# Reshaping a minibinder against an HPr kinase/phosphorylase domain protein

Our target was a protein from Rhodobacterales that contains an HPr kinase/phosphorylase C-terminal domain. The site had two parts: a largely helical face, which met the first two helices of a 63-residue minibinder, and a neighboring hydrophobic patch, which held the binder's C-terminal end.

The target sequence: MDGVSRLQRVRDADLKAKRYRSAGLVIESEFELPGLVEEITGLEHPQLSFVHASRKPSYPRTPKMTGLNWACDETTFHFVVPDVAVFEISADGTVSVWPQSEAHDDVAAYLIGSVLGIVLHMRKVVTLHASAVDIGGRAVLFCGESGAGKSTMAAALQRHGFKVLCDDICAVELTTDGAIAHSDGRKLKLWQQSIKMLEITNGVTQPVLRGLDKYYVESGLNTKASASILEVVELTRVPGPAMPRIVALPSSEAAAVVRSQAYRPFLVQELGDEALYFEAAVSILRQAKVYRLERAYDFDQINTTIALLQEHWLSSNQL

The starting binder: MTKKEKLERAYQAKMERLPEGLKKLGLPTSPEAQEEFAERYFEVVRKYDDDDDEDDDEELLRI

Predicted complex (target, then binder):
């Protein structure tokens, strides 16, 4: 254990920090982040830093909130991923990482996933577990339960000429003119089955975790920093043979869908942010409808689903 | 905090904001309308929570 940690520290002392942009933040990282596109020319001060811890982070002495693998107080969130790393996430914008193995890419996957999500929650940034696609200059957010096909839908739309704004983590800014979704340089995370179904032949780079059949896939260059939210589409699967179907949700259900699709939604409750997320749901609903898109358990329906969505947007003059 | 205390805090935060939220959405704001909205809202949120077999604490470990 100590030998692995010492080796990691020695190698990292030899590496330059790299710059990235995700969820509206400029990130300076001592760790390579394969899931993000490096930002070569960033001159802004970093708003978030990922650094090697000089010593193993300690569990908070007087934690305010706790769970199985985490604890926090007013300034620090302590998060442990067994056999991967211990993360100390400071309110001042520093994440100190204590790697517990040589699996550097596993550490990176958590840094741009749950760790970044925790940072955003601590900063009171409304964050949805969604993929966003540019439709006619505005953002359509795809959400749903794990395995619902959010990234697959974004990839399918990209193959039809639409631009992906973000995947996995969608930071939402509430402005006086409405709710906007931020885009970033995040790659898609796609299961091999989806890569095969969509016949993706280039841009597949590496597994998200070692031994996982889920891969980072290039999502093309994005020249837009953000977009006004047009729609939220909840992806669901239904039993039996059924054609894809899209229906608008009533306001109370729509608000509940938005709340339920917070990134790591239990943190909304744990950090006392229910009022913030209710206000976000209201802000979104003032400008956007929430739909449920129902599809059967059948990957052969993707082209039919894309056609349904395109007709939906054409009939509402969004294309 | 206990799970019950967390749920009560969540309920109170929503009920405090509900009248203004409904007004902003152009919806009725009577006490009856507020209760109907809240009941449906919590019913749907609970359905998503119940459909998740995973412990809340383990959600942070997901990739």
């Amino acid at each position: 254990m100590d030998g692995v940690s010492r080796l990691q520290r020695v190698r990292d002392a030899d590496l330059k920090a790299k710059r990235y942009r995700s969820a509206g933040l400029v990130i300076e990282s001592e760790f390579e982040l394969p899931g993000l596109v490096e930002e070569i020319t960033g001159l802004e001060h970093p708003q978030l830093s990922f650094v090697h811890a000089s010593r193993k982070p300690s569990y908070p002495r007087t934690p305010k909130m706790t769970g199985l693998n985490w604890a926090c107080d007013e300034t620090t969130f302590h998060f442990v991923v067994p056999d991967v790393a211990v993360f100390e996430i400071s309110a001042d914008g520093t994440v100190s990482v204590w790697p517990q193995s040589e699996a550097h890419d596993d550490v990176a996957a958590y840094l741009i996933g749950s760790v970044l999500g925790i940072v955003l929650h601590m900063r009171k940034v409304v964050t949805l577990h969604a993929s966003a696609v540019d439709i006619g200059g505005r953002a359509v957010l795809f959400c749903g339960e794990s395995g619902a096909g959010k990234s697959t839908m974004a990839a399918a739309l990209q193959r039809h000429g639409f631009k992906v704004l973000c995947d996995d983590i969608c930071a939402v800014e509430l402005t006086t003119d409405g709710a906007i979704a931020h885009s970033d340089g995040r790659k898609l995370k796609l299961w091999q089955q989806s890569i095969k179904m969509l016949e993706i032949t280039n841009g597949v780079t590496q597994p998200v975790l070692r031994g996982l059949d889920k891969y980072y896939v290039e999502s093309g260059l994005n020249t837009k920093a953000s977009a006004s939210i047009l729609e939220v589409v909840e992806l669901t699967r239904v039993p039996g043979p059924a054609m894809p179907r899209i229906v608008a949700l009533p306001s109370s259900e729509a608000a509940a869908v938005v709340r339920s699709q917070a990134y790591r939604p239990f943190l909304v409750q744990e950090l006392g942010d229910e009022a913030l997320y209710f206000e976000a749901a209201v802000s979104i609903l003032r400008q956007a409808k929430v739909y449920r898109l129902e599809r059967a358990y059948d990957f052969d329906q993707i082209n039919t689903t894309i056609a349904l969505l395109q007709e939906h947007w054409l009939s509402s003059n969004q294309l | 905090m206990t799970k019950k205390e967390k749920l009560e805090r969540a309920y109170q935060a929503k009920m405090e904001r509900l009248p203004e939220g409904l007004k902003k959405l152009g919806l009725p704001t009577s006490p009856e309308a507020q209760e109907e909205f809240a009941e449906r809202y919590f019913e749907v949120v609970r359905k998503y929570d119940d459909d998740d077999d995973e412990d809340d604490d383990e959600e942070l470990l997901r990739i």

Every structure and every effect on binding here was computed, and none was measured. Each trial altered the best design so far, which I'll call the template.

## Trial 1: Phe37→Trp and Leu61→Tyr

With Phe37→Trp and Leu61→Tyr in the binder, predicted affinity came out flat. Trp37, on helix 2, kept the old contacts, reached target Ala255 and hydrogen-bonded to target Ser251. Tyr61, on helix 3, stayed against target Phe79 and Val81, adding hydrogen bonds to Asn69 and the Val80 backbone. Perhaps these bonds only repaid the cost of displacing water. The template stayed.

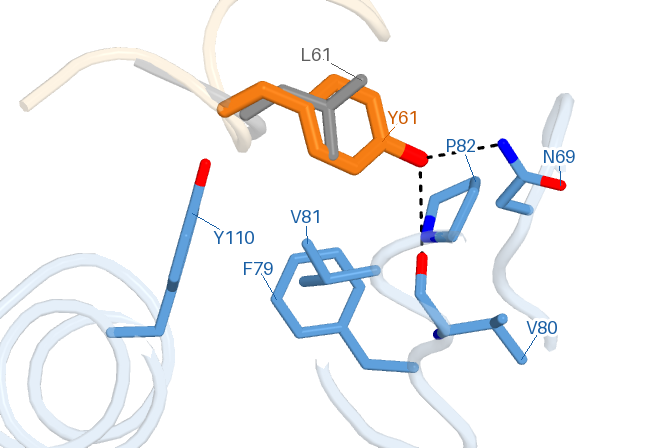
Leu61→Tyr near target Asn69, Phe79 and Val81, with the old side chain gray, the new one orange and target residues blue. Here and below, any dashes link polar atoms that lie close in one sampled model; only those that persist from model to model count as bonds in the text.

## Trial 2: Leu7→Thr and Val44→His

For the variant carrying Leu7→Thr and Val44→His, modelled affinity fell relative to the template, and neither substitution was kept. Binder position 7 only grazed target Gln269 either way. Val44, on helix 2, had rested against target Glu253 and Ala256, whereas histidine kept only Ala256. A larger, polar ring may fit poorly there, though that substitution wasn't tested alone.

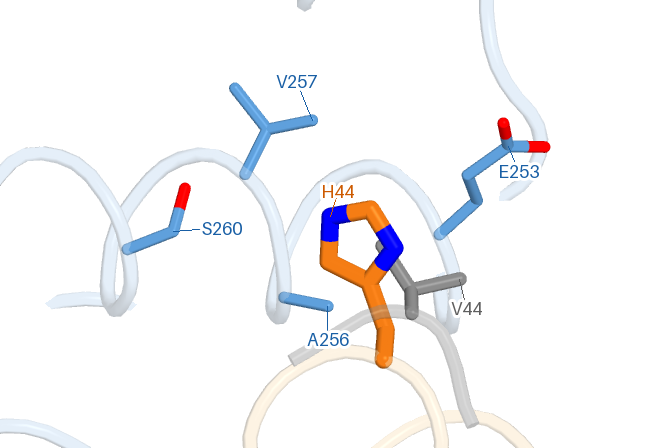
Val44→His beside target Glu253 and Ala256.

## Trial 3: Leu25→Phe and Tyr41→Arg

Binding after Leu25→Phe and Tyr41→Arg was predicted to be greatly reduced, so the template stood. Leu25, on helix 1, had nestled against target Val282, Leu285 and Arg286. Tyr41, on helix 2, had covered target Ala255, Ala256, Arg259 and Phe278. The variant couldn't be placed reliably, so crowding by phenylalanine and repulsion between arginines remained guesses.

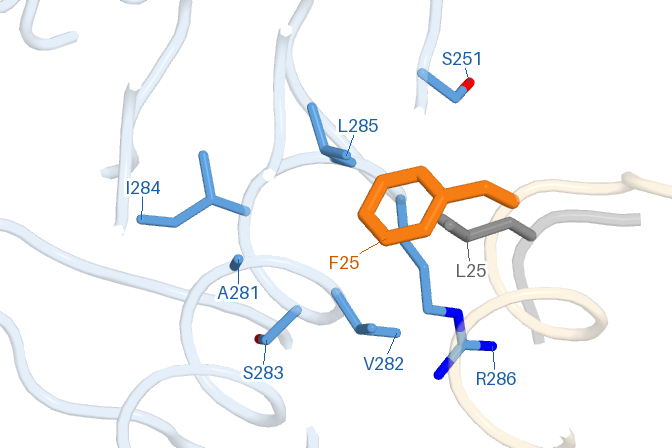
Leu25→Phe near target Val282, Leu285 and Arg286, with the variant overlaid on the template's pose.

## Trial 4: Arg17→Lys and Leu25→Ile

The computed consequence of Arg17→Lys and Leu25→Ile was much weaker binding, and both were dropped. Arg17, on helix 1, had lain across target Ala275 and Phe278, but lysine hardly reached Phe278. Ile25 kept leucine's partners. Losing arginine's broad, flat end is a plausible cause, although isoleucine's different branching could also have mattered. Chemically conservative substitutions can still be costly.

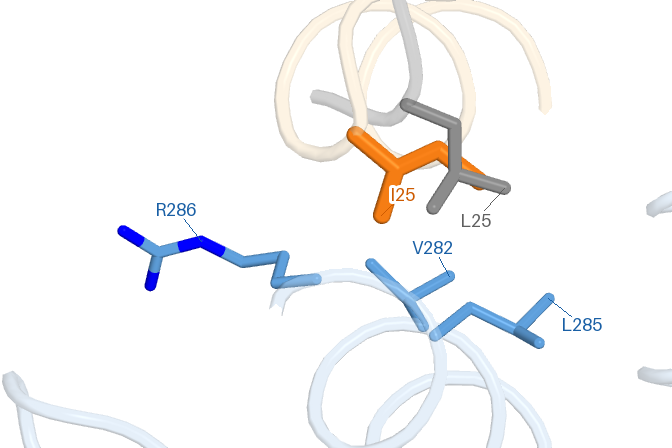
Leu25→Ile beside target Val282, Leu285 and Arg286.

## Trial 5: Lys6→Trp and Gly21→Phe

With Lys6→Trp and Gly21→Phe, both on helix 1, the affinity prediction stayed level. Phe21 spread over target Ala255, Phe278, Ala281 and Val282, where glycine had offered very little. Trp6 hydrogen-bonded to target Gln269 but gave up lysine's salt bridge to Glu270. A gain and a loss may have cancelled, and the template was unchanged.

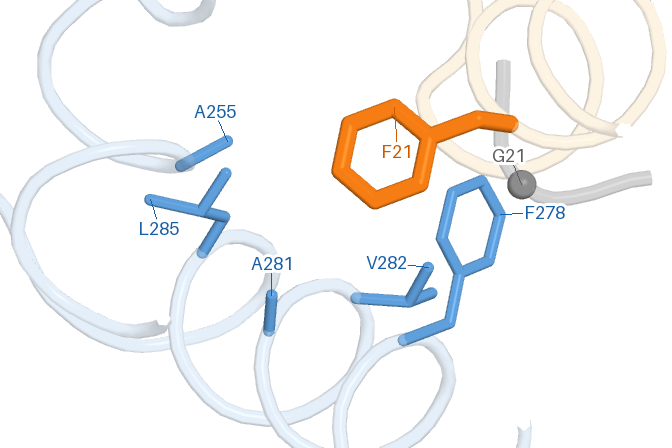
Gly21→Phe among target Ala255, Phe278, Ala281 and Val282.

## Trial 6: Arg40→Glu and Glu59→Lys

The variant with Arg40→Glu and Glu59→Lys roughly matched the template in predicted affinity and didn't replace it. Binder position 40 traded a salt bridge with target Glu253 for a hydrogen bond to Ser252. Lys59, on helix 3, stopped packing against target Arg264 but kept its backbone hydrogen bond there and its contact with Phe266. Neither original charge seemed essential.

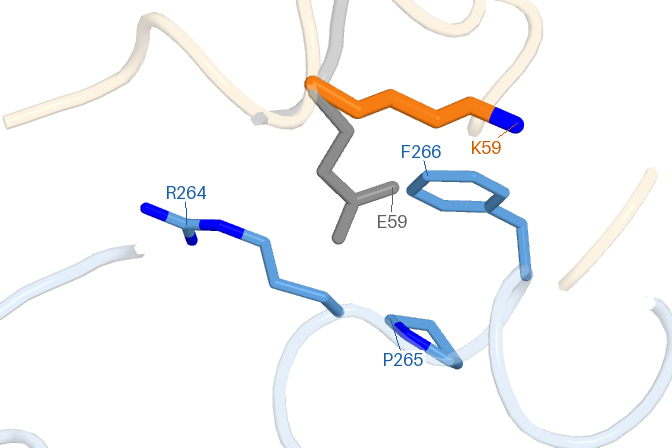
Glu59→Lys beside target Arg264, Pro265 and Phe266.

## Trial 7: Leu7→His and Glu59→Met

After Leu7→His and Glu59→Met, predicted binding improved, and this variant became the template. His7, like leucine, merely brushed target Gln269. Met59 retained glutamate's contacts with target Arg264 and Phe266 and added Pro265. A flexible, uncharged side chain plausibly suited those proline and phenylalanine rings, but I can't separate the two substitutions.

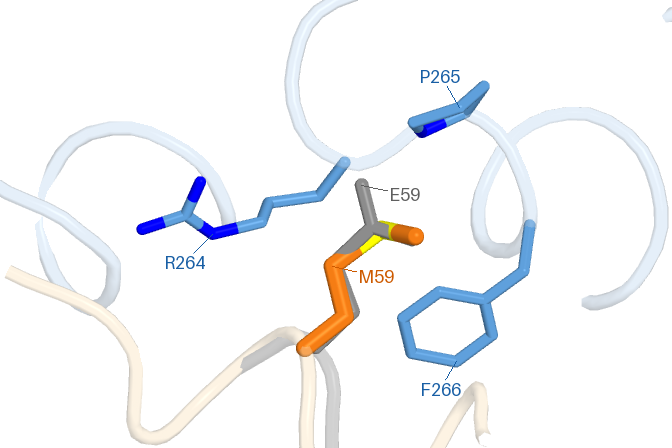
Glu59→Met beside target Arg264, Pro265 and Phe266.

## Trial 8: Asp56→Pro and Met59→Gln

The modelled consequence of Asp56→Pro and Met59→Gln was preserved binding, with no change of template. Pro56 still touched target Phe266 and removed a negative charge near target Glu270. Gln59 stayed against target Pro265 and Phe266 and hydrogen-bonded to the latter's backbone. However, binder residues 59 and 60 both lost packing against target Arg264, possibly offsetting those gains.

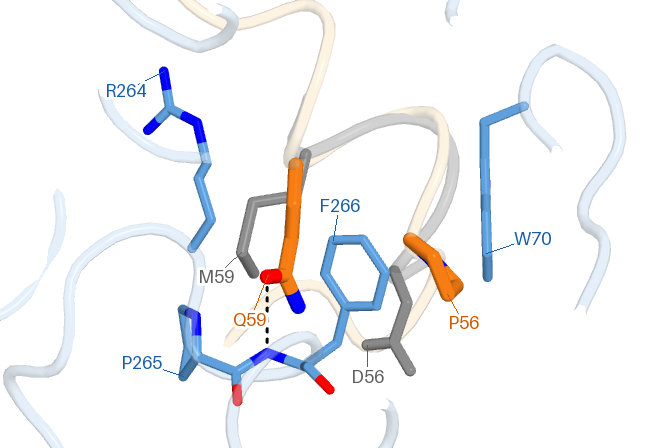
Met59→Gln and Asp56→Pro near target Trp70, Arg264, Pro265 and Phe266.

## Trial 9: Lys24→Leu and Met59→Gln

For Lys24→Leu with Met59→Gln, computed affinity was about even, and the template stayed. Leu24, on helix 1, kept target Val282 and added Arg286. Gln59 held target Pro265 and Phe266, meeting Arg264 only through the backbone hydrogen bond. Glutamine looked like a workable stand-in for methionine.

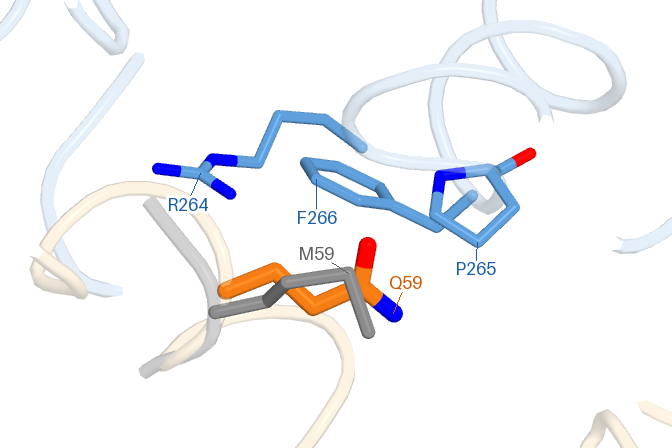
Met59→Gln beside target Arg264, Pro265 and Phe266.

## Trial 10: Tyr48→Ile and Asp56→Phe

The variant bearing Tyr48→Ile and Asp56→Phe had lower predicted affinity than the template and was set aside. Tyr48, on helix 2, had touched target Glu145 and Ser260 and hydrogen-bonded to Glu234. Isoleucine, with no hydroxyl, met target Pro265 and Phe266 instead. Phe56 stayed against target Phe266. I suspect the lost tyrosine contacts, though Phe56 may have contributed.

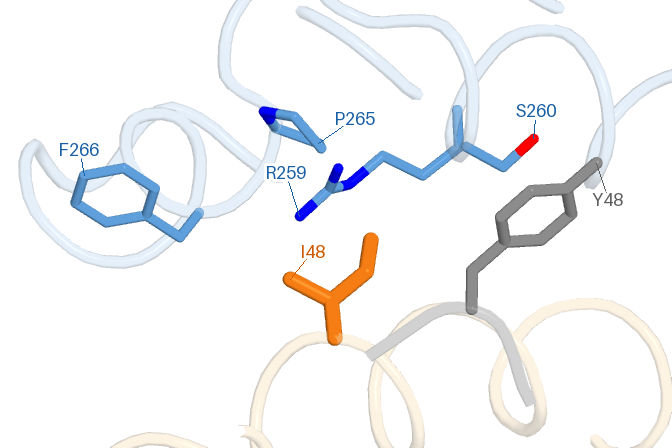
Tyr48→Ile near target Ser260, Pro265 and Phe266, with the old binder overlaid on the new pose.

## Trial 11: Arg40→Lys and Tyr41→Val

Binding after Arg40→Lys and Tyr41→Val was expected to drop steeply, and neither was retained. Lys40 stayed against target Ser252 and Glu253 but lost the salt bridge. Val41 kept only target Ala255, leaving Ala256, Arg259 and Phe278. Since trial 6 had tolerated losing that bridge, the missing aromatic ring was the likelier cause.

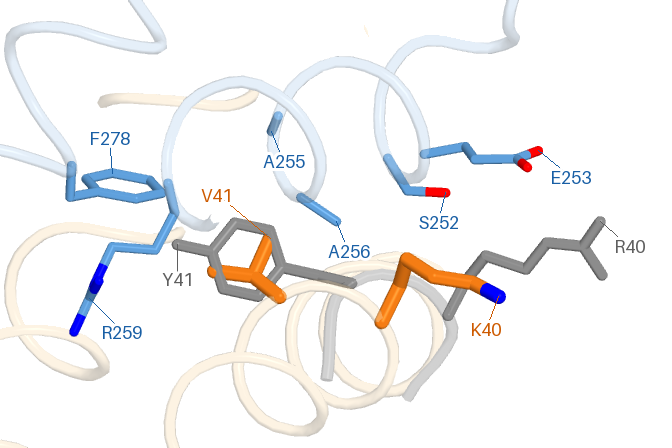
Tyr41→Val and Arg40→Lys near target Glu253, Ala255, Arg259 and Phe278.

## Trial 12: Lys6→Arg and Tyr48→Ala

The predicted consequence of Lys6→Arg and Tyr48→Ala was weakened binding, so the template held. Arg6 preserved the salt bridge to target Glu270 and reached Met65, but left Gln269. Ala48 made no lasting contact with the target. Two paired trials had now suggested that tyrosine's reach and hydroxyl were useful here.

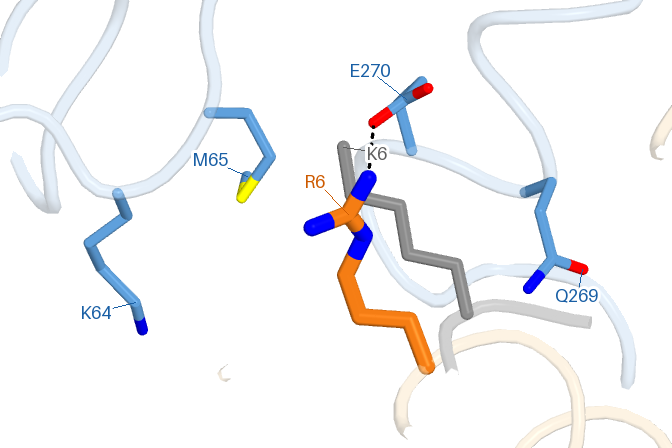
Lys6→Arg near target Met65, Gln269 and Glu270, with the old binder overlaid on the new pose.

## Trial 13: Tyr41→Ser and Glu54→Leu

With Tyr41→Ser and Glu54→Leu, predicted affinity went far down, and the pair was discarded. No dependable bound arrangement emerged, so there were no new contacts to interpret. Glu54, in a binder loop, had lacked a steady target partner. Suspicion therefore fell on Ser41, too small to span target Ala255, Ala256, Arg259 and Phe278 as tyrosine had.

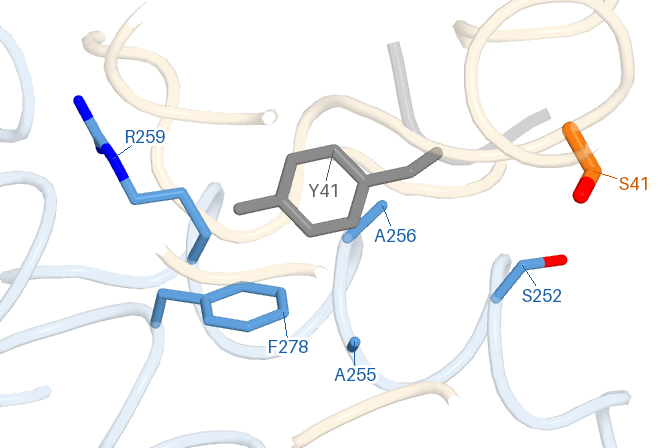
Tyr41→Ser near target Ala255, Ala256, Arg259 and Phe278, with the variant overlaid on the template's pose.

## Trial 14: Ala10→Asp and Ile63→Gln

The variant with Ala10→Asp and Ile63→Gln fell far below the template in modelled affinity and wasn't kept. Asp10 hydrogen-bonded to target Gln269 but put a negative charge against Glu274, where alanine had rested. Ile63, the binder's last residue, had sat among target Ala109, Tyr110, Val208 and Leu209. Glutamine left that hydrophobic cluster for target Leu68 and Phe266, and the binder's pose shifted. Charge repulsion and a lost anchor could each have contributed.

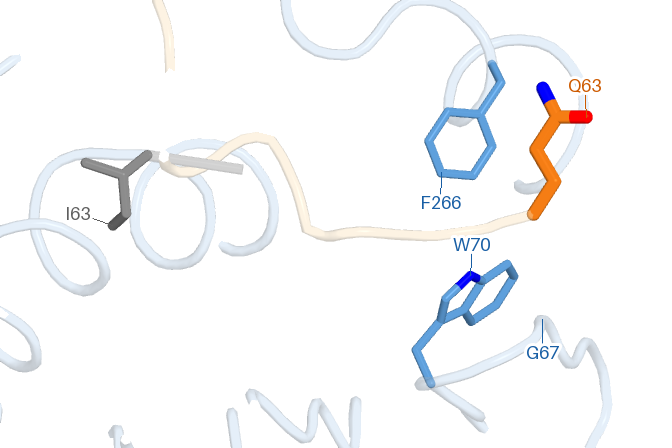
Ile63→Gln near target Gly67, Trp70 and Phe266, with the old binder overlaid on the new pose.

## Trial 15: Lys14→Met and Met59→Gln

After Lys14→Met and Met59→Gln, binding was predicted to improve, and both entered the template. Lys14, on helix 1, had formed a salt bridge with target Glu274 but sat near the positive Arg259. Methionine exchanged both for packing against target Phe278, which binder Phe37 also regained. Gln59 kept all of its predecessor's contacts. Since glutamine had appeared in two level trials, I'd lean toward Met14 as the explanation, although nothing isolated it.

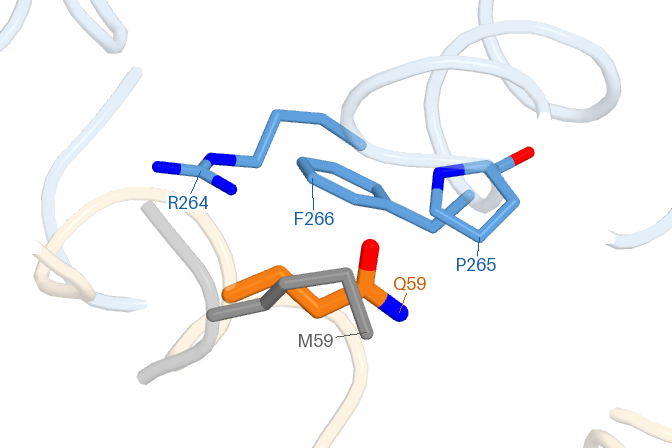
Met59→Gln beside target Arg264, Pro265 and Phe266.

## Trial 16: Lys24→Leu and Leu27→Glu

The computed consequence of Lys24→Leu and Leu27→Glu was essentially preserved binding, and the template stayed. Leu24 again added target Arg286. Glu27, in a binder loop, hydrogen-bonded to target Ser251, which leucine had only skimmed, while binder Leu60 lost packing against target Ser114. The added contacts brought no evident net benefit.

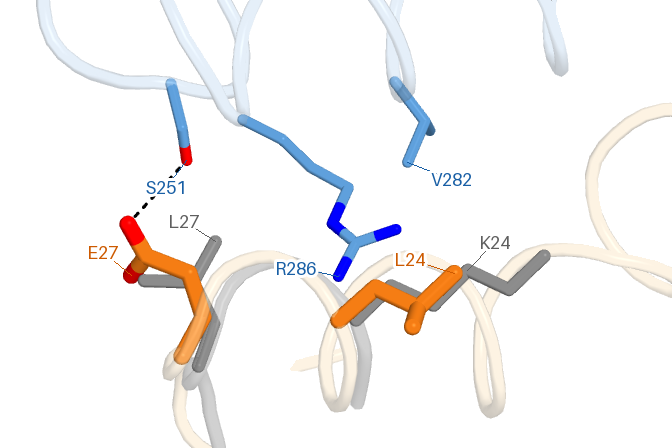
Lys24→Leu and Leu27→Glu near target Ser251, Val282 and Arg286.

## The final design and what this target wants

The best design came from trial 15. It differed from the start by Leu7→His, Lys14→Met and Glu59→Gln, and was predicted to bind far better, with a confidently modelled interface.

Its sequence: MTKKEKHERAYQAMMERLPEGLKKLGLPTSPEAQEEFAERYFEVVRKYDDDDDEDDDEQLLRI

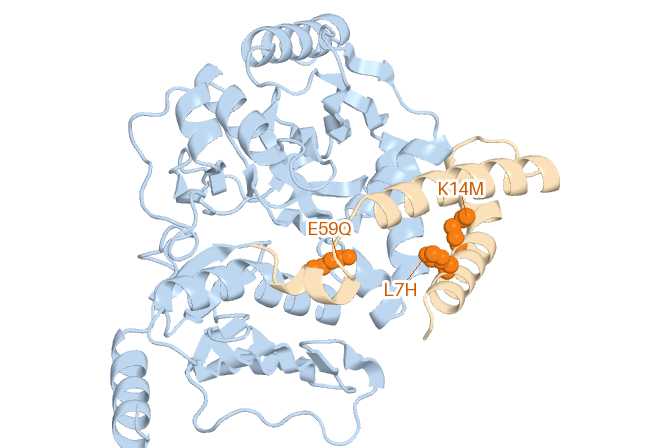
The final complex, with the target pale blue, the binder pale orange and side chains that differ from the start as orange spheres.

So what did the predictions favor? On the helical face, they favored covering target Phe278 with the binder's Tyr41, Arg17 and a nonpolar Met14. Every variant that replaced Tyr41 fared far worse. They also favored keeping binder Leu25, a compact Val44, and Tyr48 reaching target Glu234. Because substitutions came in pairs, these individual preferences are inferences.

At the binder's C-terminal end, the better designs had a long, uncharged methionine or glutamine at position 59, against target Pro265 and Phe266, and kept the hydrophobic Ile63. Binder Leu60 sat among the target's aromatic rings, though it was never varied.

The predictions argued against shrinking either binder tyrosine, and against pairing an acid beside target Glu274 with a polar final residue. Extra hydrogen bonds brought no evident gain. What they favored was uncharged packing around target Phe278 and Pro265, with the existing anchors left in place.